# Nanobody variants against the bacterial addiction module toxin RelE

This site on RelE asks a binder to cover aromatic and aliphatic side chains set among many carboxylates, on a surface built from helices, strands and loops. Burying nonpolar surface is generally favorable, but stripping water from a charged group is costly unless a new partner takes its place.

Target sequence: MRAVFIESSEFTEWVRDYLPDESYAALQRELMADPEKGTPMPGCGGLRKVRTPDPRRGKGKRGGARVIYLHVPDVNQFFLLDVFGKDEKDDLSPQEKRILATLADQLKRRARSTAPRRKGGRSKP

Starting nanobody: QLQLVESGGGLVQAGGSMRLSCAASRNIKGLKFGWHRQAPGKQRELVAKIIGGKTSYADSVKGRFTISRDNTKNTVYLQMNSLKVEDTAVYYCAALDVGMLVSYWGQGTQVTVSS

In silico complex, binder last:
Amino acid sequence: MRAVFIESSEFTEWVRDYLPDESYAALQRELMADPEKGTPMPGCGGLRKVRTPDPRRGKGKRGGARVIYLHVPDVNQFFLLDVFGKDEKDDLSPQEKRILATLADQLKRRARSTAPRRKGGRSKP
Amino acid sequence: QLQLVESGGGLVQAGGSMRLSCAASRNIKGLKFGWHRQAPGKQRELVAKIIGGKTSYADSVKGRFTISRDNTKNTVYLQMNSLKVEDTAVYYCAALDVGMLVSYWGQGTQVTVSS
Repeated sequence: MRAVFIESSEFTEWVRDYLPDESYAALQRELMADPEKGTPMPGCGGLRKVRTPDPRRGKGKRGGARVIYLHVPDVNQFFLLDVFGKDEKDDLSPQEKRILATLADQLKRRARSTAPRRKGGRSKP
Repeated sequence: QLQLVESGGGLVQAGGSMRLSCAASRNIKGLKFGWHRQAPGKQRELVAKIIGGKTSYADSVKGRFTISRDNTKNTVYLQMNSLKVEDTAVYYCAALDVGMLVSYWGQGTQVTVSS
């Protein structure tokens, strides 16, 4: 099944400040090859955070960008939700984690209701 | 919840300067901020953005507008220089809490540039 990448408005607004086009394309390829590459965000409904190098910030761990994403495996959709630099994000409170988990559930339902079915070969003649 | 209140708008002659303020109801560390504007009959457009020390600007305002922030006052500013009649709009402050995926908007402040 083909991967589909869906950007949030927030991701679209900010991505060019962190990721050159080639770095963004590389991230998409990495996620297609390994959807579980990002580290799970505990209590956030399946959201993951993945680090990617940011060439404009230089090399090393301090120069990397982080992307929050959700993968919905049964429809092979990736939601790219936020992008930020090292030290730009505080730890999440339990309440904030619950809010994100609710959003993640809404995204899963949206993905399943609007995507071609992954299984059953409905798109084949 | 986060509340944002813009201030500093008003009437100014073309070529003049004005500074807008956006006061936040809580600590602004870790927030992404943007100033947007909407002129009569037009779509809202991004004008300037800031996170940490990084800024960016719409081409129409580069070199004339400067966004800045003061974390101790929980306030974001838009310094607008060399104002033109086409800068006339309602200006909105918007914030994104990094990782929370929710945007907050102020009520807007009117900027009117007279010729």

All structures and binding effects here are computed rather than measured, and may be mistaken. Numbering is sequential along each chain and follows no antibody scheme. RelE residues are marked as the target's, and all others belong to the nanobody. Each variant is made from the best design so far, called the incumbent.

(1) Our model suggests that G30D with F33V enhances recognition of the target, and this variant becomes the incumbent. Both positions lie in CDR1. G30 grazes target E88, whereas D30 sits near the like-charged target D90. Residue 33 only brushes target W14 before and after, and L101 loses its contact with target L103. These contacts do not explain the improvement.

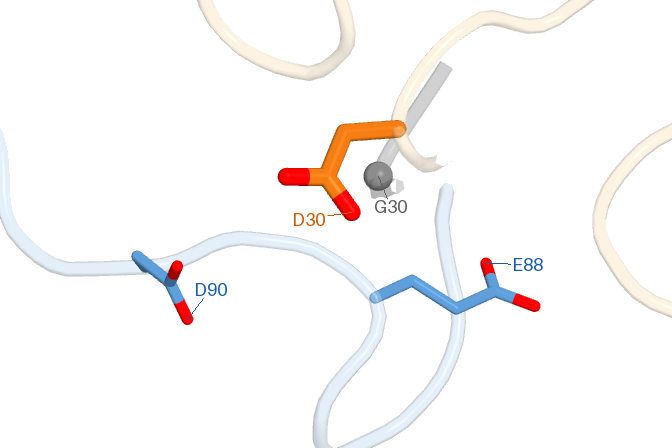
G30D beside target E88 and D90, with the old side chain gray, the new one orange and target residues blue. In every panel, a dashed line is a polar contact in that particular model; the description keeps to bonds found in a majority of the models.

(2) Relative to the incumbent, the variant with I51V and L96D is predicted to bind worse, and it is set aside. In CDR2, V51 keeps the contacts of I51 with target W14 and E88. In CDR3, L96 rests against target E10. D96 retains that contact and adds a hydrogen bond to target W14, but brings negative charge close to target E10 and E13. Repulsion is a plausible cause, although the shorter side chain at 51 may contribute.

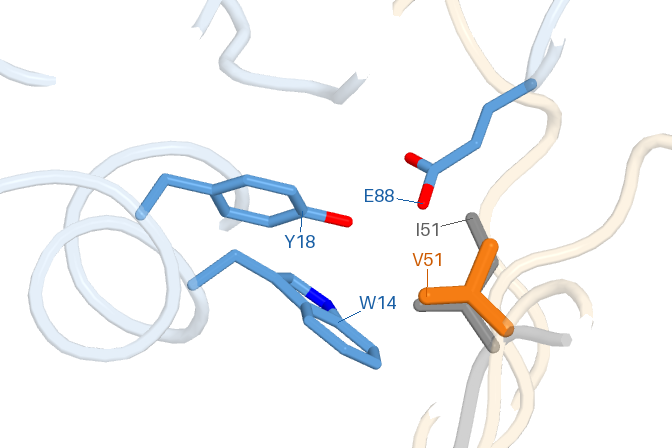
I51V with target W14, Y18 and E88.

(3) With V98S and L101A in CDR3, the binder is predicted to outperform the incumbent, and both mutations are carried forward. V98 lies against target F84 and K89, with a backbone hydrogen bond to the latter. S98 stays against target F84 but contacts and hydrogen-bonds to target E88 instead. A101 keeps the leucine's contact with target L81, gives up target L100 and gains a backbone hydrogen bond to target D82. Elsewhere, K32 reaches target Y18, L96 meets target D82 and the S103 backbone bonds to target E10. The smaller side chains may together let the loop seat more closely.

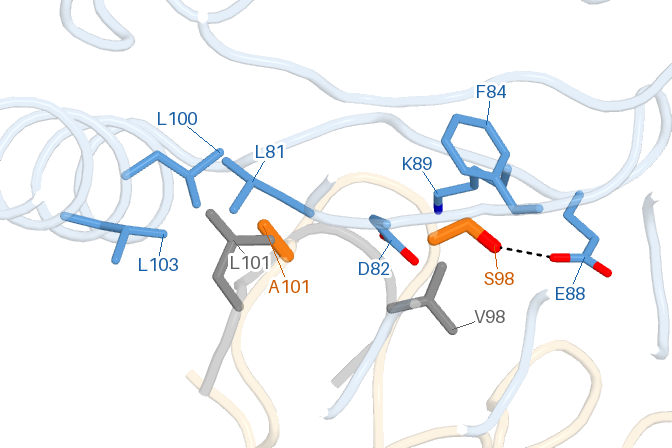
V98S and L101A with target L81, D82, F84, E88, K89 and L100.

(4) Judged against the incumbent, S103K with Y104R confers greatly diminished predicted binding, and neither mutation is kept. At this end of CDR3, S103 contacts target E10 and bonds to it through the backbone, while Y104 hydrogen-bonds to target E96. The variant cannot be placed reliably on RelE, so its contacts are unknown. Adding positive charge near these acids is apparently not enough to replace the existing interactions.

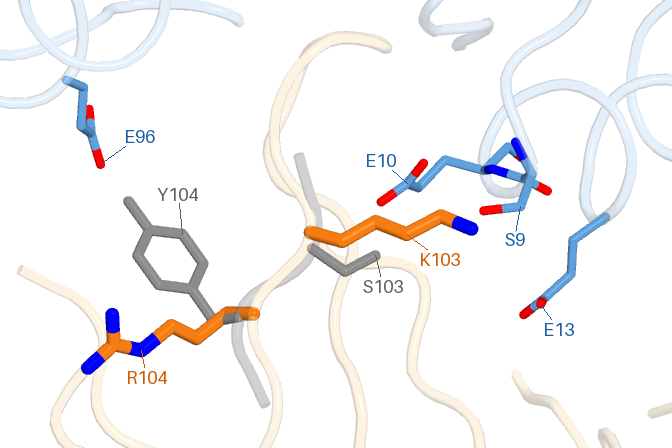
S103K and Y104R, overlaid on the earlier design's pose, with target S9, E10, E13 and E96.

(5) Against the incumbent, the variant with K32Q and M100Y loses heavily on predicted affinity and is dropped. K32, in CDR1, lies against target W14 and Y18, forms a salt bridge with target D82 and hydrogen-bonds to the backbone of target V83. M100, in CDR3, nestles among target L92, E96 and I99. No dependable binding geometry emerges for the variant. Glutamine lacks the charge for the salt bridge and tyrosine may be too bulky, so either mutation could be responsible.

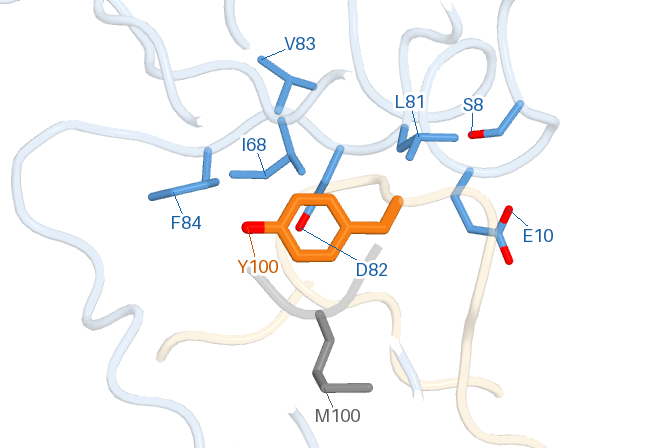
M100Y, overlaid on the earlier design's pose, with target I68, L81, D82, V83 and F84.

(6) For the binder carrying R26N and S98Q, modelled association with the target is about on par with the incumbent, which stays. Neither R26 nor N26, in CDR1, makes a lasting contact here. Q98 remains against target F84, touches target D87 and exchanges the hydrogen bond to target E88 for bonds to the backbone of target G85 and K89. D97 gains a salt bridge with target K89, but Y104 loses its bond to target E96 and D30 approaches the acidic target D87. The gains and losses may cancel.

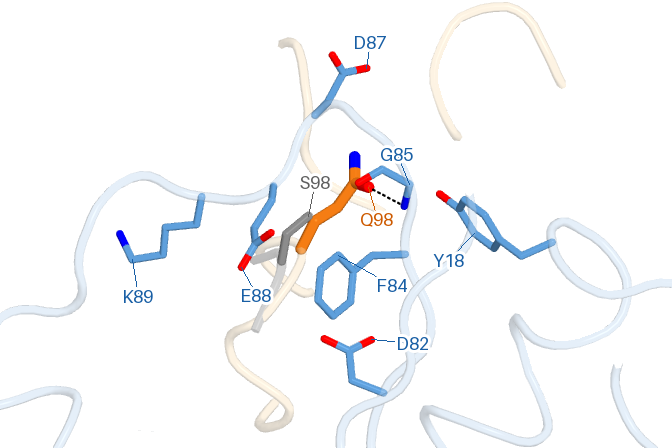
S98Q with target F84, G85, D87, E88 and K89.

(7) Our model suggests that K49I with S98M severely hinders recognition of the target, so the incumbent stands. K49, in CDR2, lies along target W14, pairs with target D17 in a salt bridge and hydrogen-bonds to the backbone of target E13. Isoleucine can supply neither polar interaction, and methionine lacks the hydroxyl that S98 offers target E88. These losses could explain the result, but the variant's position on RelE is uncertain.

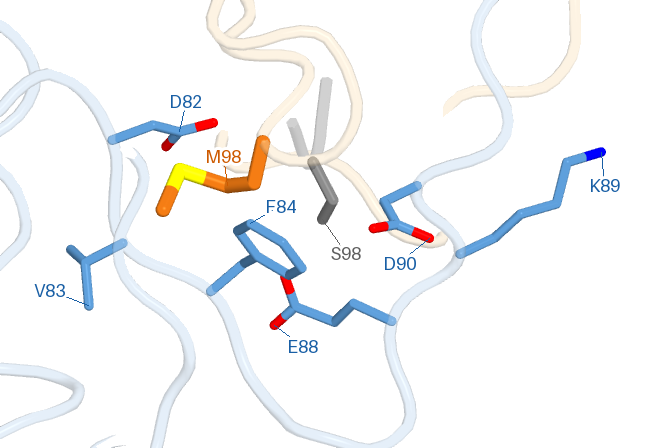
S98M, overlaid on the earlier design's pose, with target F84, E88, K89 and D90.

(8) Relative to the incumbent, the variant with K32L and M100K is expected to bind far worse and is discarded. It yields no trustworthy complex. Leucine could in principle cover target W14 and Y18, but cannot replace the salt bridge to target D82. Lysine at 100 would bring a charge toward the nonpolar target L92 and I99, a cost that nearby target E96 may not repay.

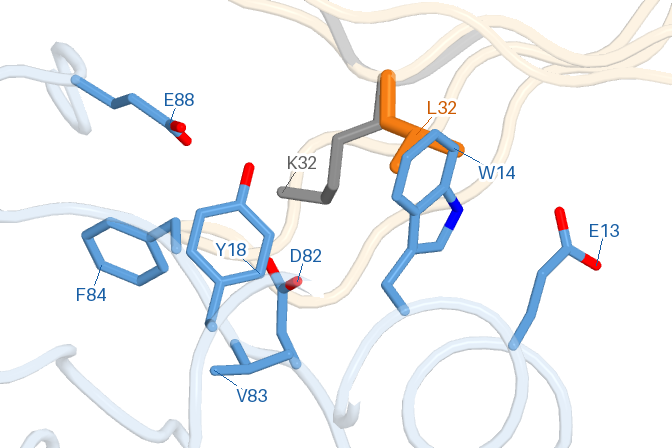
K32L, overlaid on the earlier design's pose, with target W14, Y18, D82 and V83.

(9) With D97P alone, the binder is predicted to outperform the incumbent by a wide margin, and it takes the incumbent's place. D97, in CDR3, holds a carboxylate near that of target E96, whereas P97 merely brushes target D82. Because proline adds so little contact, the gain likely comes from relieving repulsion. Its ring also restricts the backbone and may help hold the loop in its bound shape.

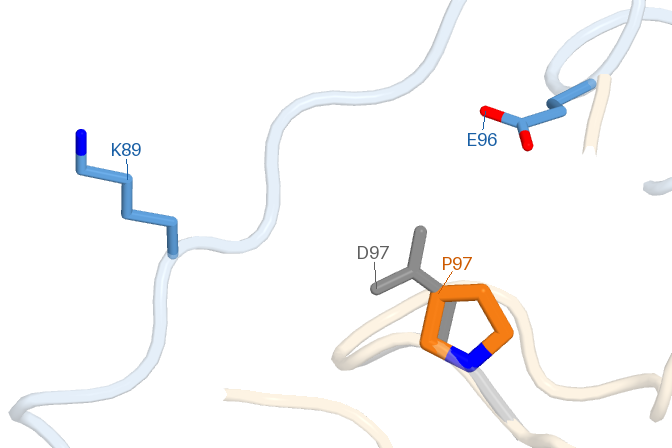
D97P with target K89 and E96.

(10) Judged against the incumbent, K32F with S103H confers sharply diminished computed binding, and the pair is rejected. The variant's orientation on the target is unresolved. Phenylalanine might suit the aromatic target W14 and Y18, but it cannot reproduce the polar bonds of K32 to target D82 and V83. Histidine may also crowd the spot where the S103 backbone bonds to target E10.

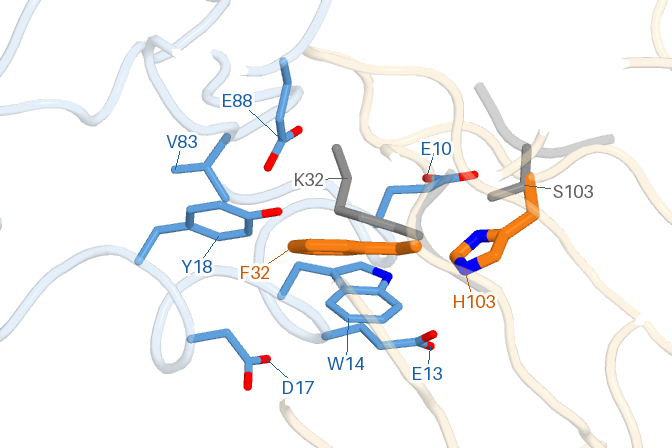
K32F and S103H, overlaid on the earlier design's pose, with target E10, W14, Y18 and V83.

(11) Against the incumbent, the variant with K32S and S103R loses badly on expected affinity and is not retained. Its contacts cannot be assigned with confidence. Serine has neither the reach of K32 across target W14 and Y18 nor its charge for target D82. Arginine at 103 could in principle pair with target E10, but any such benefit appears insufficient.

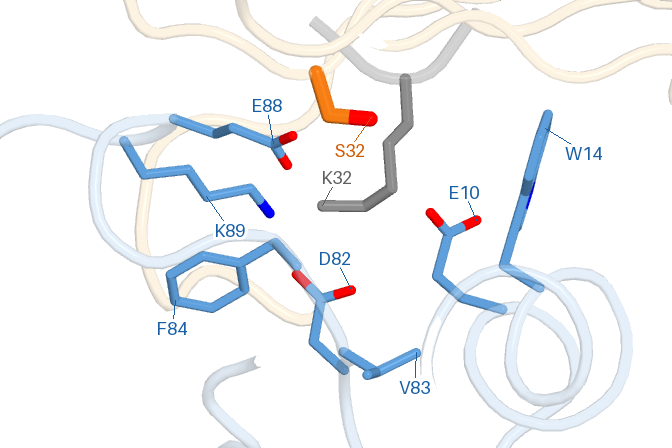
K32S with target W14, D82, V83 and F84.

(12) For the binder carrying R26H and P97H, modelled association is disfavored relative to the incumbent, which remains. In this incumbent R26 forms a salt bridge with target E96, whereas H26 makes no persistent contact. H97 gains a hydrogen bond to that same glutamate, while L96 loses contact with target D82. The new bond may not make up for losing the salt bridge, the rigidity of proline, or both.

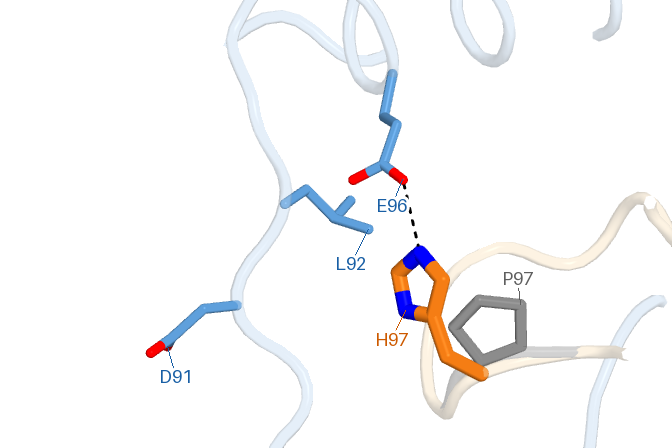
P97H with target D91, L92 and E96.

(13) With V33L and A101V, the binder is predicted to perform much like the incumbent, and neither mutation is adopted. Residue 33 still only skims target W14. V101 preserves the contact with target L81 and the backbone bond to target D82, and extends to target I68 and L100. However, L96 no longer touches target D82, which may offset the added nonpolar contact.

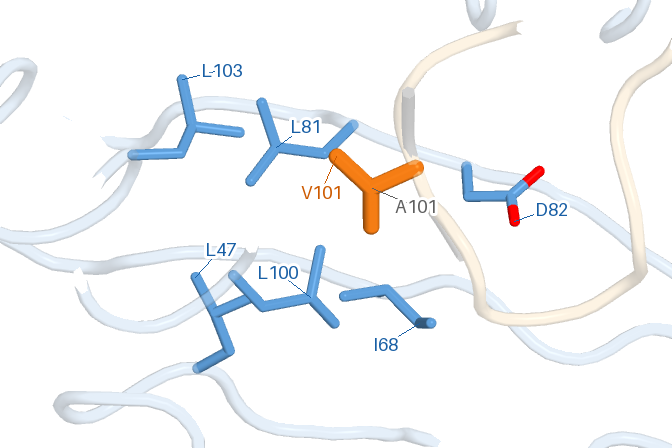
A101V with target I68, L81, D82 and L100.

(14) Judged against the incumbent, M100I confers diminished predicted binding, so methionine stays. I100 keeps the backbone hydrogen bond to target D82 and the contacts with target L92 and E96, but no longer reaches target I99. As this is the only mutation, the longer, unbranched methionine seems the better fit for this patch.

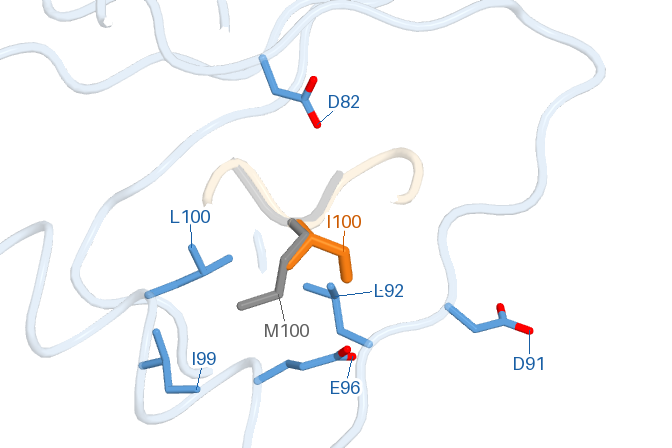
M100I with target D82, L92, E96 and I99.

(15) Against the incumbent, the variant with D30G and S98R loses substantially on computed affinity and is set aside. In the incumbent, D30 lies against target E88 and hydrogen-bonds to the backbone of target K89, while G30 makes no stable contact. R98 spreads across target F84, E88, K89 and D90, replacing the serine's bond to target E88 with bonds to that loop's backbone. The salt bridge from R26 to target E96 also disappears. The arginine's broader contact apparently does not compensate.

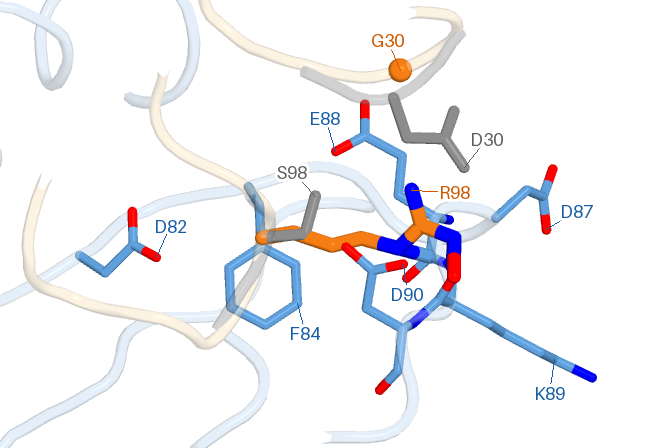
S98R and D30G with target F84, E88, K89 and D90.

(16) For the binder carrying D30L and S98R, predicted association is strongly disfavored relative to the incumbent, which is retained. L30 only grazes target E88 and D90 and lacks the aspartate's bond to target K89. R98 contacts target F84 and E88 and now forms a salt bridge with target D87. This variant and the previous one both remove D30 and introduce R98, so the loss of aspartate cannot be separated from the bulk of arginine as a cause.

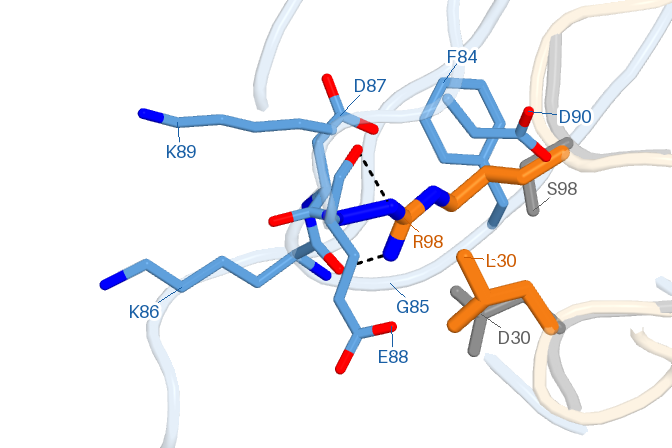
S98R and D30L with target F84, D87, E88, K89 and D90.

The best design overall is variant 9, which carries G30D, F33V, D97P, V98S and L101A and is predicted to bind far better than the starting nanobody, with a confidently modelled interface.

Final sequence: QLQLVESGGGLVQAGGSMRLSCAASRNIKDLKVGWHRQAPGKQRELVAKIIGGKTSYADSVKGRFTISRDNTKNTVYLQMNSLKVEDTAVYYCAALPSGMAVSYWGQGTQVTVSS

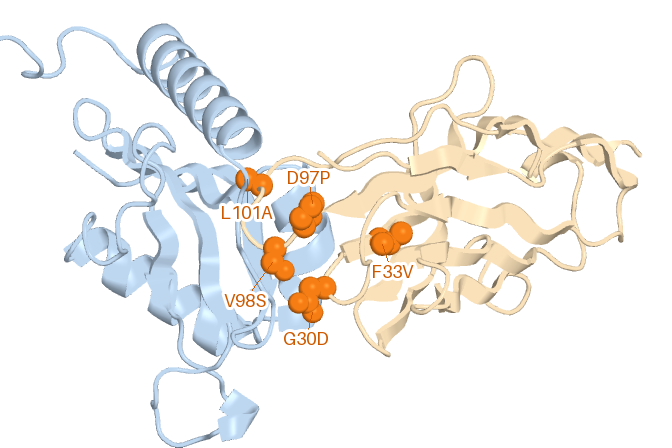
The final complex, with RelE pale blue, the nanobody pale orange and side chains that differ from the start as orange spheres.

The predictions favor a binder that meets this acidic surface with precisely placed charges. K32 and K49 both lie against target W14 while pairing with target D82 and D17, respectively. Every variant lacking either lysine is predicted to fare far worse, although each also carries a second mutation. R26 and Y104 engage target E96, and D30 contacts the loop bearing target E88 and K89.

In CDR3, the backbone of residues 99 to 101 hydrogen-bonds to target D82. The clearest side-chain preferences are proline over aspartate at 97 and methionine over isoleucine at 100. Paired mutations more tentatively favor a nonpolar residue at 96, a neutral polar one such as serine or glutamine at 98, alanine or valine at 101, and serine at 103. The predictions argue against acids at 96 and 97, near the target's glutamates, and against large basic residues at 98, 103 and 104, even with acidic partners nearby.